Fitting a minibinder to a MarR family regulator

How does a small helical protein grip a surface rich in lysine and arginine? Their charged tips favor water or an acidic partner, while their hydrocarbon stems can pack against nonpolar groups. This site mixes them with serines, a histidine and hydrophobic residues, so a binder must balance charge, hydrogen bonding and shape.

The target is a MarR family winged helix-turn-helix transcriptional regulator from an uncultured Faecalibaculum species: MLSERSTIKSENTVEVIREFNRMYLPAMDLLNSRYLDSSLSNAETRVLYELHERKCCTQSQIVSGLHLDKSYASRILHRFGKEGLFVAEPSETDRRVQLLRLTEKGRKTAEALIELTNRRIREQIQGLTNTQQIRLQQAMTDIMQILGKEK

The starting binder has 80 residues: GVDPEALRRFEEEQDYIEDASFVRFLAEQIERDPAIAAAGDGGDEEEQDEEDMRLFKEWFRETQQRYAAAFQEFLRRELQ

The two are predicted to dock like this:
């Protein structure tokens, strides 16, 4: 009895999450090969965001932080470097360390992509009341706390 | 057994070597075709992308081989 009801509760959770994914992933354009009709894939977007957010970082830090296939992440970095989106400079504190930082071109590219993302999010929430937005913020925060296991 | 601190130091050293190799490889590719760094047009990039992909795969394979050899040497020292 109790075991059977516990199993039913777990299946209800699975169904809710599947329904959420079916609604959310297309709404946020997470299933297309090109992110938000840009020239970038989802993975490329993630690499560019990481470069933007870290300000200065090593190739190894970017690759390990993305949880992508190492070859694939390194290839994206290589492409971005050839396109002039970042430069490499020795660290002032340890000249063995090679730091990557966005060029002005790279920063503008990242900022344009952030604005596209922000625009898509605004479209998703534009008809919500203030109360609904607060409820959404709390729900998303709860999801991150329950599933993210990050502190 | 392998000392966890020795392993951590080994991996940090390999990161330094790989990072320097990546930067050197990238610089060499840019020197061959400096127009790529200035260009934003996607028209000719598909043919360039195929050559770039081949060269990248060669670099990555060599990097993996270097790491593998270094790791075998590390293990030999730690286990003897």
């Amino acid at each position: 009895m109790l075991s059977e009801r516990s199993t039913i509760k777990s299946e209800n959770t699975v169904e809710v999450i599947r329904e959420f994914n079916r609604m959310y992933l297309p709404a946020m354009d997470l299933l297309n090969s090109r992110y938000l009709d840009s020239s970038l894939s989802n993975a490329e977007t993630r690499v560019l965001y990481e470069l933007h957010e870290r300000k200065c970082c090593t190739q190894s830090q970017i690759v390990s932080g993305l949880h992508l296939d190492k070859s694939y992440a390194s290839r994206i970095l290589h492409r971005f470097g050839k396109e002039g989106l970042f430069v490499a400079e020795p660290s002032e504190t340890d000249r063995r360390v090679q730091l990557l930082r966005l060029t002005e071109k790279g920063r503008k590219t990242a900022e344009a992509l952030i604005e596209l993302t922000n625009r898509r999010i605004r479209e998703q929430i534009q008809g919500l009341t203030n109360t609904q937005q607060i409820r959404l913020q709390q729900a998303m925060t709860d999801i991150m706390q329950i599933l993210g296991k990050e502190k | 057994g392998v000392d966890p601190e020795a392993l951590r130091r080994f991996e940090e050293e390999q990161d330094y070597i790989e990072d320097a190799s990546f930067v050197r490889f990238l610089a060499e590719q840019i020197e061959r075709d400096p127009a790529i760094a200035a260009a934003g047009d996607g028209g000719d990039e598909e043919e360039q992308d195929e050559e770039d992909m081949r060269l990248f795969k060669e670099w990555f394979r060599e990097t993996q081989q270097r790491y593998a050899a270094a790791f075998q040497e590390f293990l030999r020292r730690e286990l003897q």

All structures and outcomes here are computed predictions, unverified by measurement. Each mutant is compared with the parent, the best design so far.

The binder's first helix uses Glu13 for a salt bridge to target Arg96, and Asp19 to hydrogen-bond with the backbone and side chain of target Ser60. Does E13T/D19Y leave binding intact?

Result: No, predicted binding is severely impaired, with no reliable pose. Both carboxylates are gone, and tyrosine may crowd Ser60, but the two effects cannot be separated.

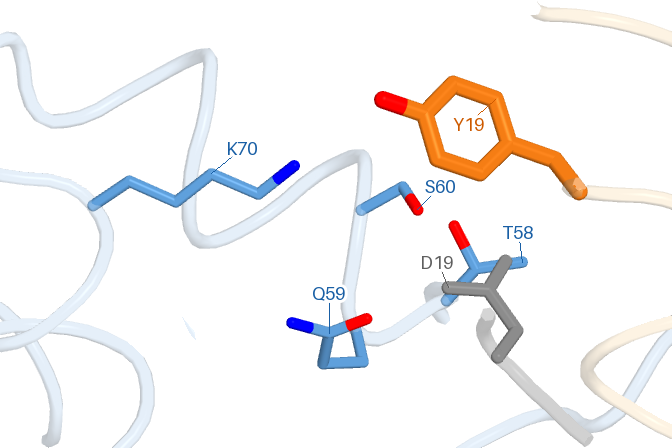
D19Y on the parent's pose near target Thr58, Gln59, Ser60 and Lys70, with the old side chain gray, the new one orange and target residues blue. These views use one predicted model apiece and draw its polar contacts as dashes; some don't hold up in repeat predictions, and the text doesn't count them.

E13D shortens the binder's partner for target Arg96 by one carbon, keeping its charge. Would this mutant outcompete the parent?

Result: No, it is predicted to lose badly, and its placement is uncertain. Aspartate may fall short of Arg96 or weaken the helix, which it favors less than glutamate does.

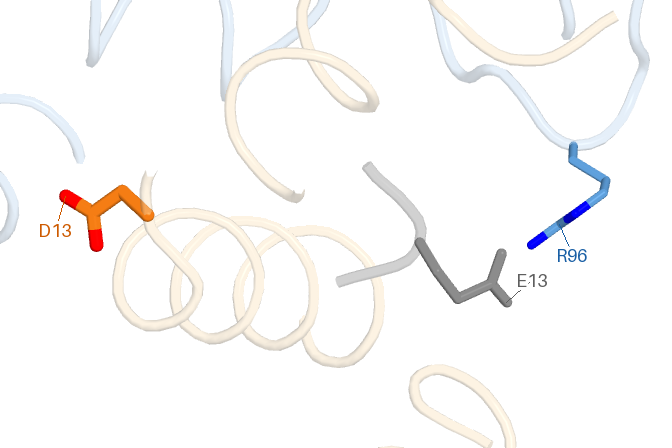
E13D on the parent's pose beside target Arg96.

Phe56, in the binder's third helix, lies against target Ser74, Arg75 and His78. Does the binder attach better after F56Q?

Result: No, it is expected to attach about as before, and the parent stays. Gln56 still meets Arg75 and His78, though binder Glu18 loses its salt bridge to target Lys70. This polar patch apparently does not require a ring.

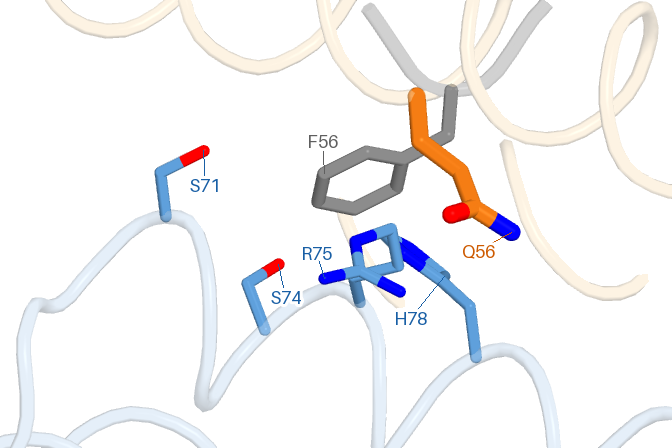
F56Q near target Ser74, Arg75 and His78.

In the binder's first helix, Phe22 nestles among target Gln59, Leu77, His78 and Phe86, while Phe25 rests on His78. Would F22Y/F25L hurt how the binder sticks?

Result: Yes, it is predicted to hurt greatly, leaving no dependable pose. Tyrosine may push a hydroxyl into a largely nonpolar pocket, or leucine may cover His78 poorly.

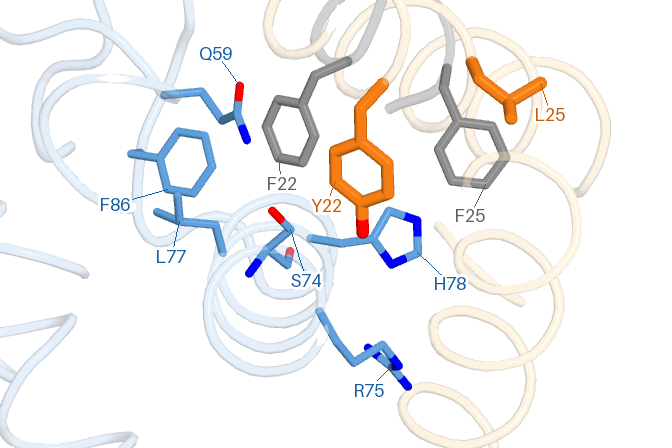
F22Y/F25L on the parent's pose near target Gln59, Leu77, His78 and Phe86.

Binder Met53 leans on target Arg75, one helical turn from Phe56 and its contacts with Ser74, Arg75 and His78. Is it fair to say that M53W/F56Q outperforms the parent?

Result: No, its modelled binding is far worse, with no convincing pose. Since F56Q alone is tolerated, suspicion falls on the bulky tryptophan, alone or in combination with Gln56.

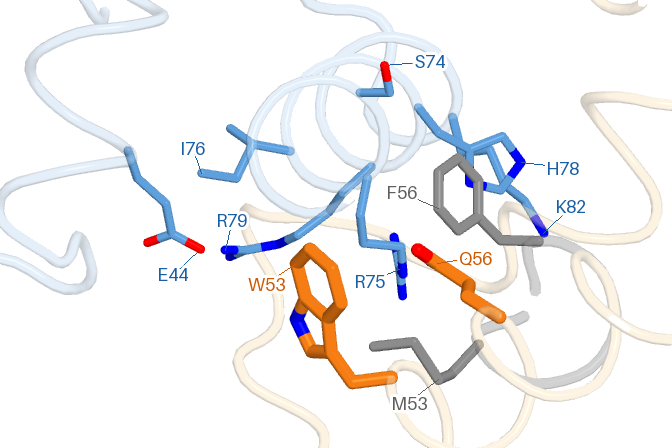
M53W/F56Q on the parent's pose near target Ser74, Arg75, His78 and Arg79.

Binder Tyr16 lies against Arg96 and Val97 in a target loop, while Ile36, in the binder's second helix, has no lasting target contact. What happens to affinity with Y16R/I36Q?

Result: Predicted affinity rises, and this mutant becomes the parent. Gln36 hydrogen-bonds to target Lys82, a plausible source of the gain. Arg16 packs against Arg96 despite their like charges, and the Glu13 salt bridge disappears, so that bridge is apparently dispensable here. Neither mutation can be credited separately.

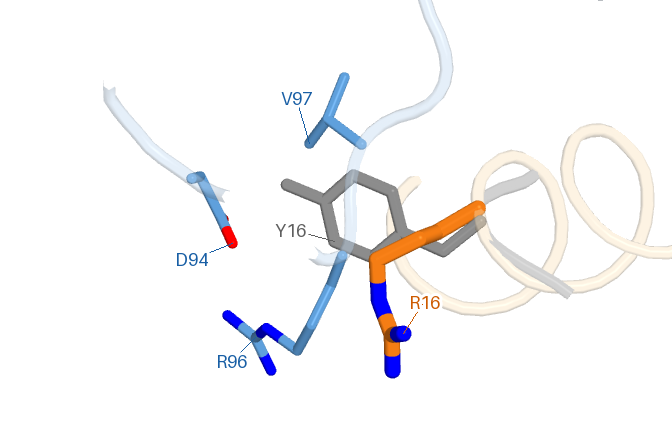
Y16R near target Asp94, Arg96 and Val97.

Gln29, in the binder's first helix, now rests against target His78 and Lys82. Does Q29S leave binding intact?

Result: Yes, and predicted binding improves, so Q29S joins Y16R/I36Q in the parent. Ser29 hydrogen-bonds to His78 and still touches Lys82, against which binder Gln36 now packs too. The shorter side chain probably positions its hydroxyl well while leaving room around the lysine.

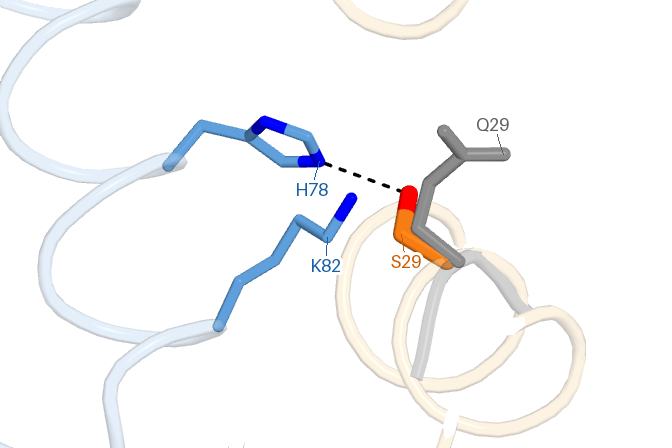
Q29S beside target His78 and Lys82.

Binder Glu18 forms a salt bridge with target Lys70, which Gln64, in the binder's third helix, only grazes. Would E18D/Q64E outcompete the parent?

Result: Plausibly not; they look evenly matched in the prediction, and the parent stays. Asp18 merely brushes target Gln59 and Lys70, and Glu64 finds no stable partner. Added packing of binder Asp19 on target Ser60 may offset the lost bridge.

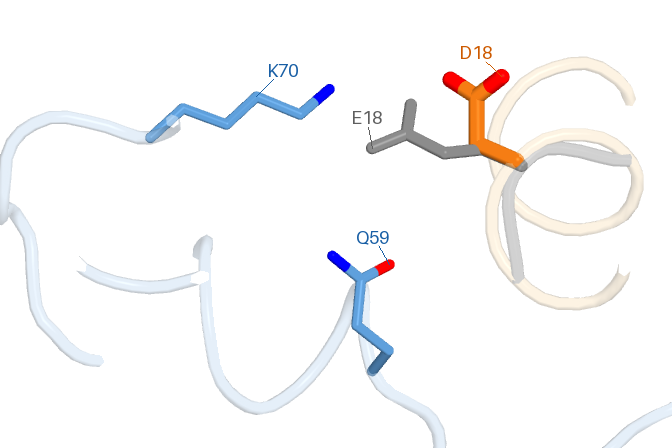
E18D near target Gln59 and Lys70.

Binder Asp19 still hydrogen-bonds to target Ser60. Does the binder attach better after D19R?

Result: No, it is predicted to attach far less well, and no trustworthy pose emerges. Arginine is long and cannot replace a carboxylate as a hydrogen-bond acceptor. Together with the earlier tyrosine mutant, this suggests that Ser60 needs a compact acceptor.

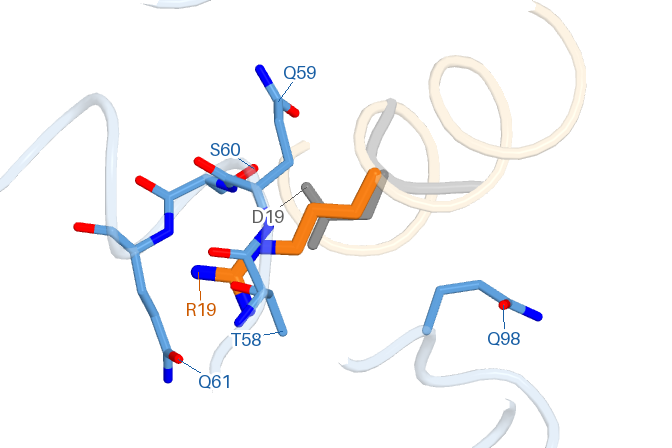
D19R on the parent's pose near target Thr58, Gln59 and Ser60.

Take E18D alone, shortening the binder's partner for target Lys70. Would it hurt how the binder sticks?

Result: No real effect is predicted, and Glu18 stays. Asp18 loses the bridge and only skims target Gln59, while binder Asp19 gains packing on Ser60. Around target Lys82, binder Ile30 gains packing and Gln36 loses it. The Lys70 bridge seems to contribute little.

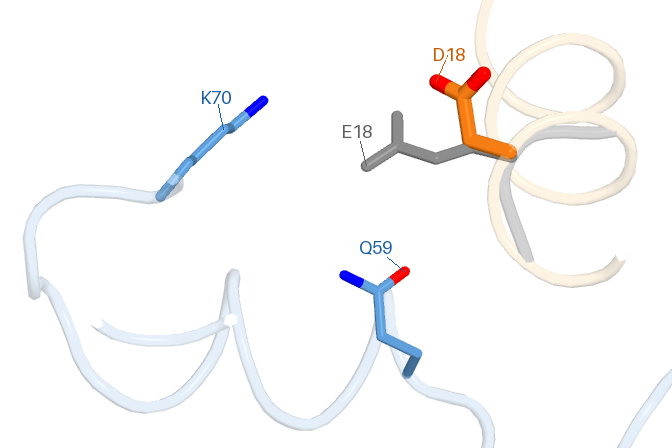
E18D near target Gln59 and Lys70.

Asp41 sits in a binder loop without sustained target contact. Is it fair to say that D41Q outperforms the parent?

Result: No, predicted performance is on par, and the mutation is dropped. Gln41 also stays clear of the target, which probably explains why removing the charge matters so little.

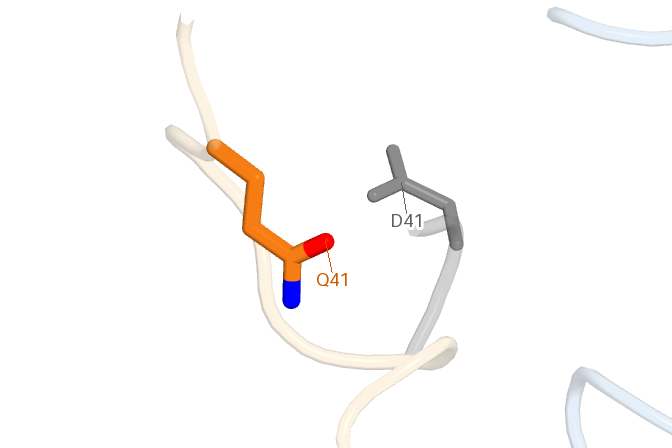
D41Q with the parent overlaid on the mutant's pose and no target residue close enough to draw.

E18R/Q64E reverses the charge of the binder's partner for target Lys70 and makes the lightly touching Gln64 acidic. What happens to affinity?

Result: Predicted affinity holds steady, and the parent stays. Arg18 grazes target Gln59 and Ser60, and Glu64 makes no lasting contact. Binder Asp19 adds a hydrogen bond to target Thr58 and packing on Ser60, perhaps compensating for the missing bridge.

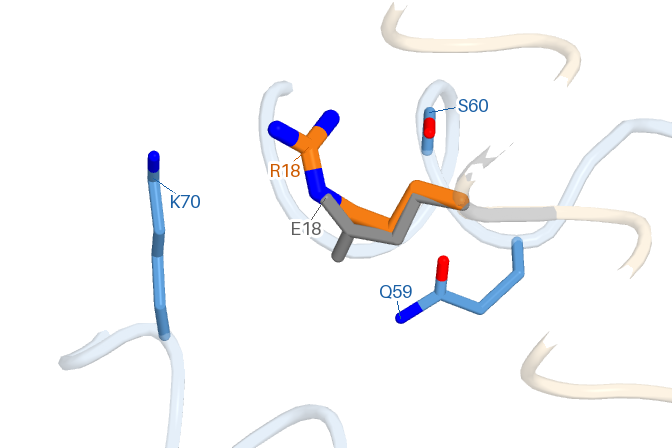
E18R near target Gln59, Ser60 and Lys70.

Pro34, in the binder's second helix, does not consistently touch the target. Does P34A leave binding intact?

Result: Yes, predicted binding is essentially untouched, and Pro34 stays. Ala34 makes no regular contact either. Binder Asp33 gains a salt bridge to target Lys82 while Gln36 loses its packing there, possibly an even trade.

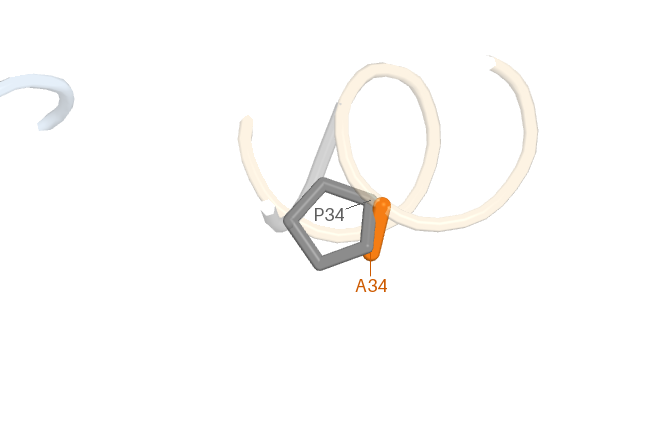
P34A, with no target residue close enough to draw.

Q64E alone places a negative charge where binder Gln64 brushes target Lys70. Would this mutant outcompete the parent?

Result: Plausibly not; the prediction is about even, and Gln64 stays. Glu64 does form a salt bridge with Lys70, but such a pair may barely repay the cost of shedding water.

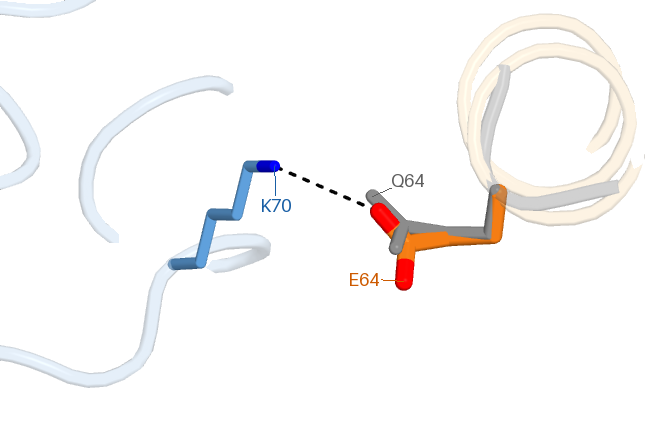
Q64E beside target Lys70.

Binder Arg16 packs against target Arg96, and Phe60, in the binder's third helix, covers target Lys70 and Ser71. Does the binder attach better after R16D/F60I?

Result: No, it is predicted to attach less well. Asp16 only skims Val97 without pairing with Arg96, and Ile60 keeps Ser71 alone. Binder Asp15 gains a bridge to target Lys70 and Asp19 a hydrogen bond to Gln59. However, binder Phe22 trades target Phe86 for Ser74, and Leu26 loses Lys82. Poorer packing may outweigh the polar gains, though either mutation could be responsible.

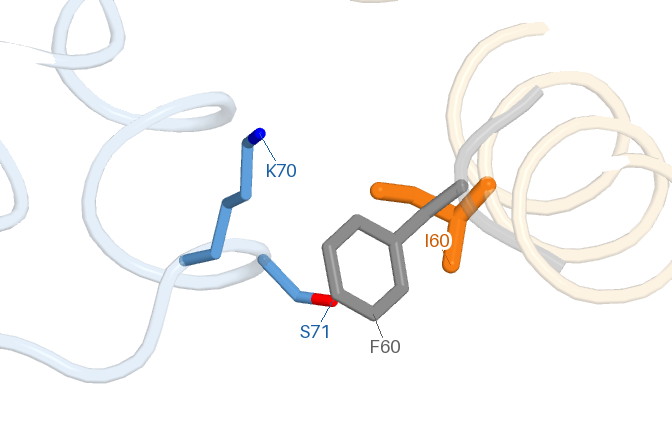
F60I beside target Lys70 and Ser71.

Glu58, in the binder's third helix, has no persistent target contact. Would E58R hurt how the binder sticks?

Result: No real effect is expected, and Glu58 stays. Arg58 does not engage the target either, so its charge probably matters little.

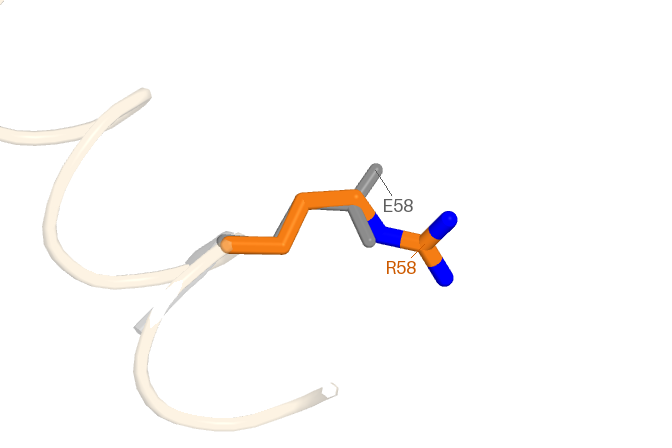
E58R, with no target residue close enough to draw.

The best design carries Y16R/Q29S/I36Q, has a confidently modelled interface and is predicted to bind far better than the start: GVDPEALRRFEEEQDRIEDASFVRFLAESIERDPAQAAAGDGGDEEEQDEEDMRLFKEWFRETQQRYAAAFQEFLRRELQ

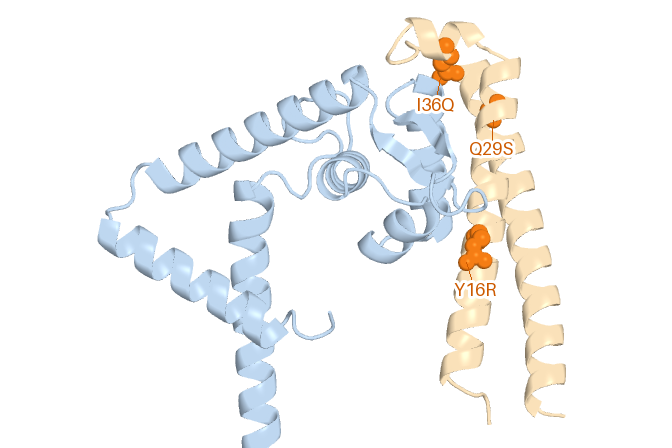
The final complex, with the target pale blue, the binder pale orange and side chains that differ from the start as orange spheres.

What does this target want? The predictions favor a compact acceptor, binder Asp19, at target Ser60, and hydrophobic packing from Phe22, Phe25 and Leu26 across the patch around target His78 and Phe86. They favor neutral polar partners nearby: binder Ser29 for target His78, and Gln36, introduced together with Arg16, for Lys82. That lysine also forms a salt bridge with binder Asp52 and a backbone hydrogen bond with Ala37. Along the binder's third helix, Met53 and Phe60 supply packing, while position 56 accepts phenylalanine or glutamine.

The predictions argue against large residues at binder position 19, shortening Glu13, and the combinations F22Y/F25L, M53W/F56Q and R16D/F60I. Adding or removing salt bridges to target Lys70 makes little predicted difference, so charge matching alone is a poor guide. The models favor preserving the packed core and fitting hydrogen bonds around it.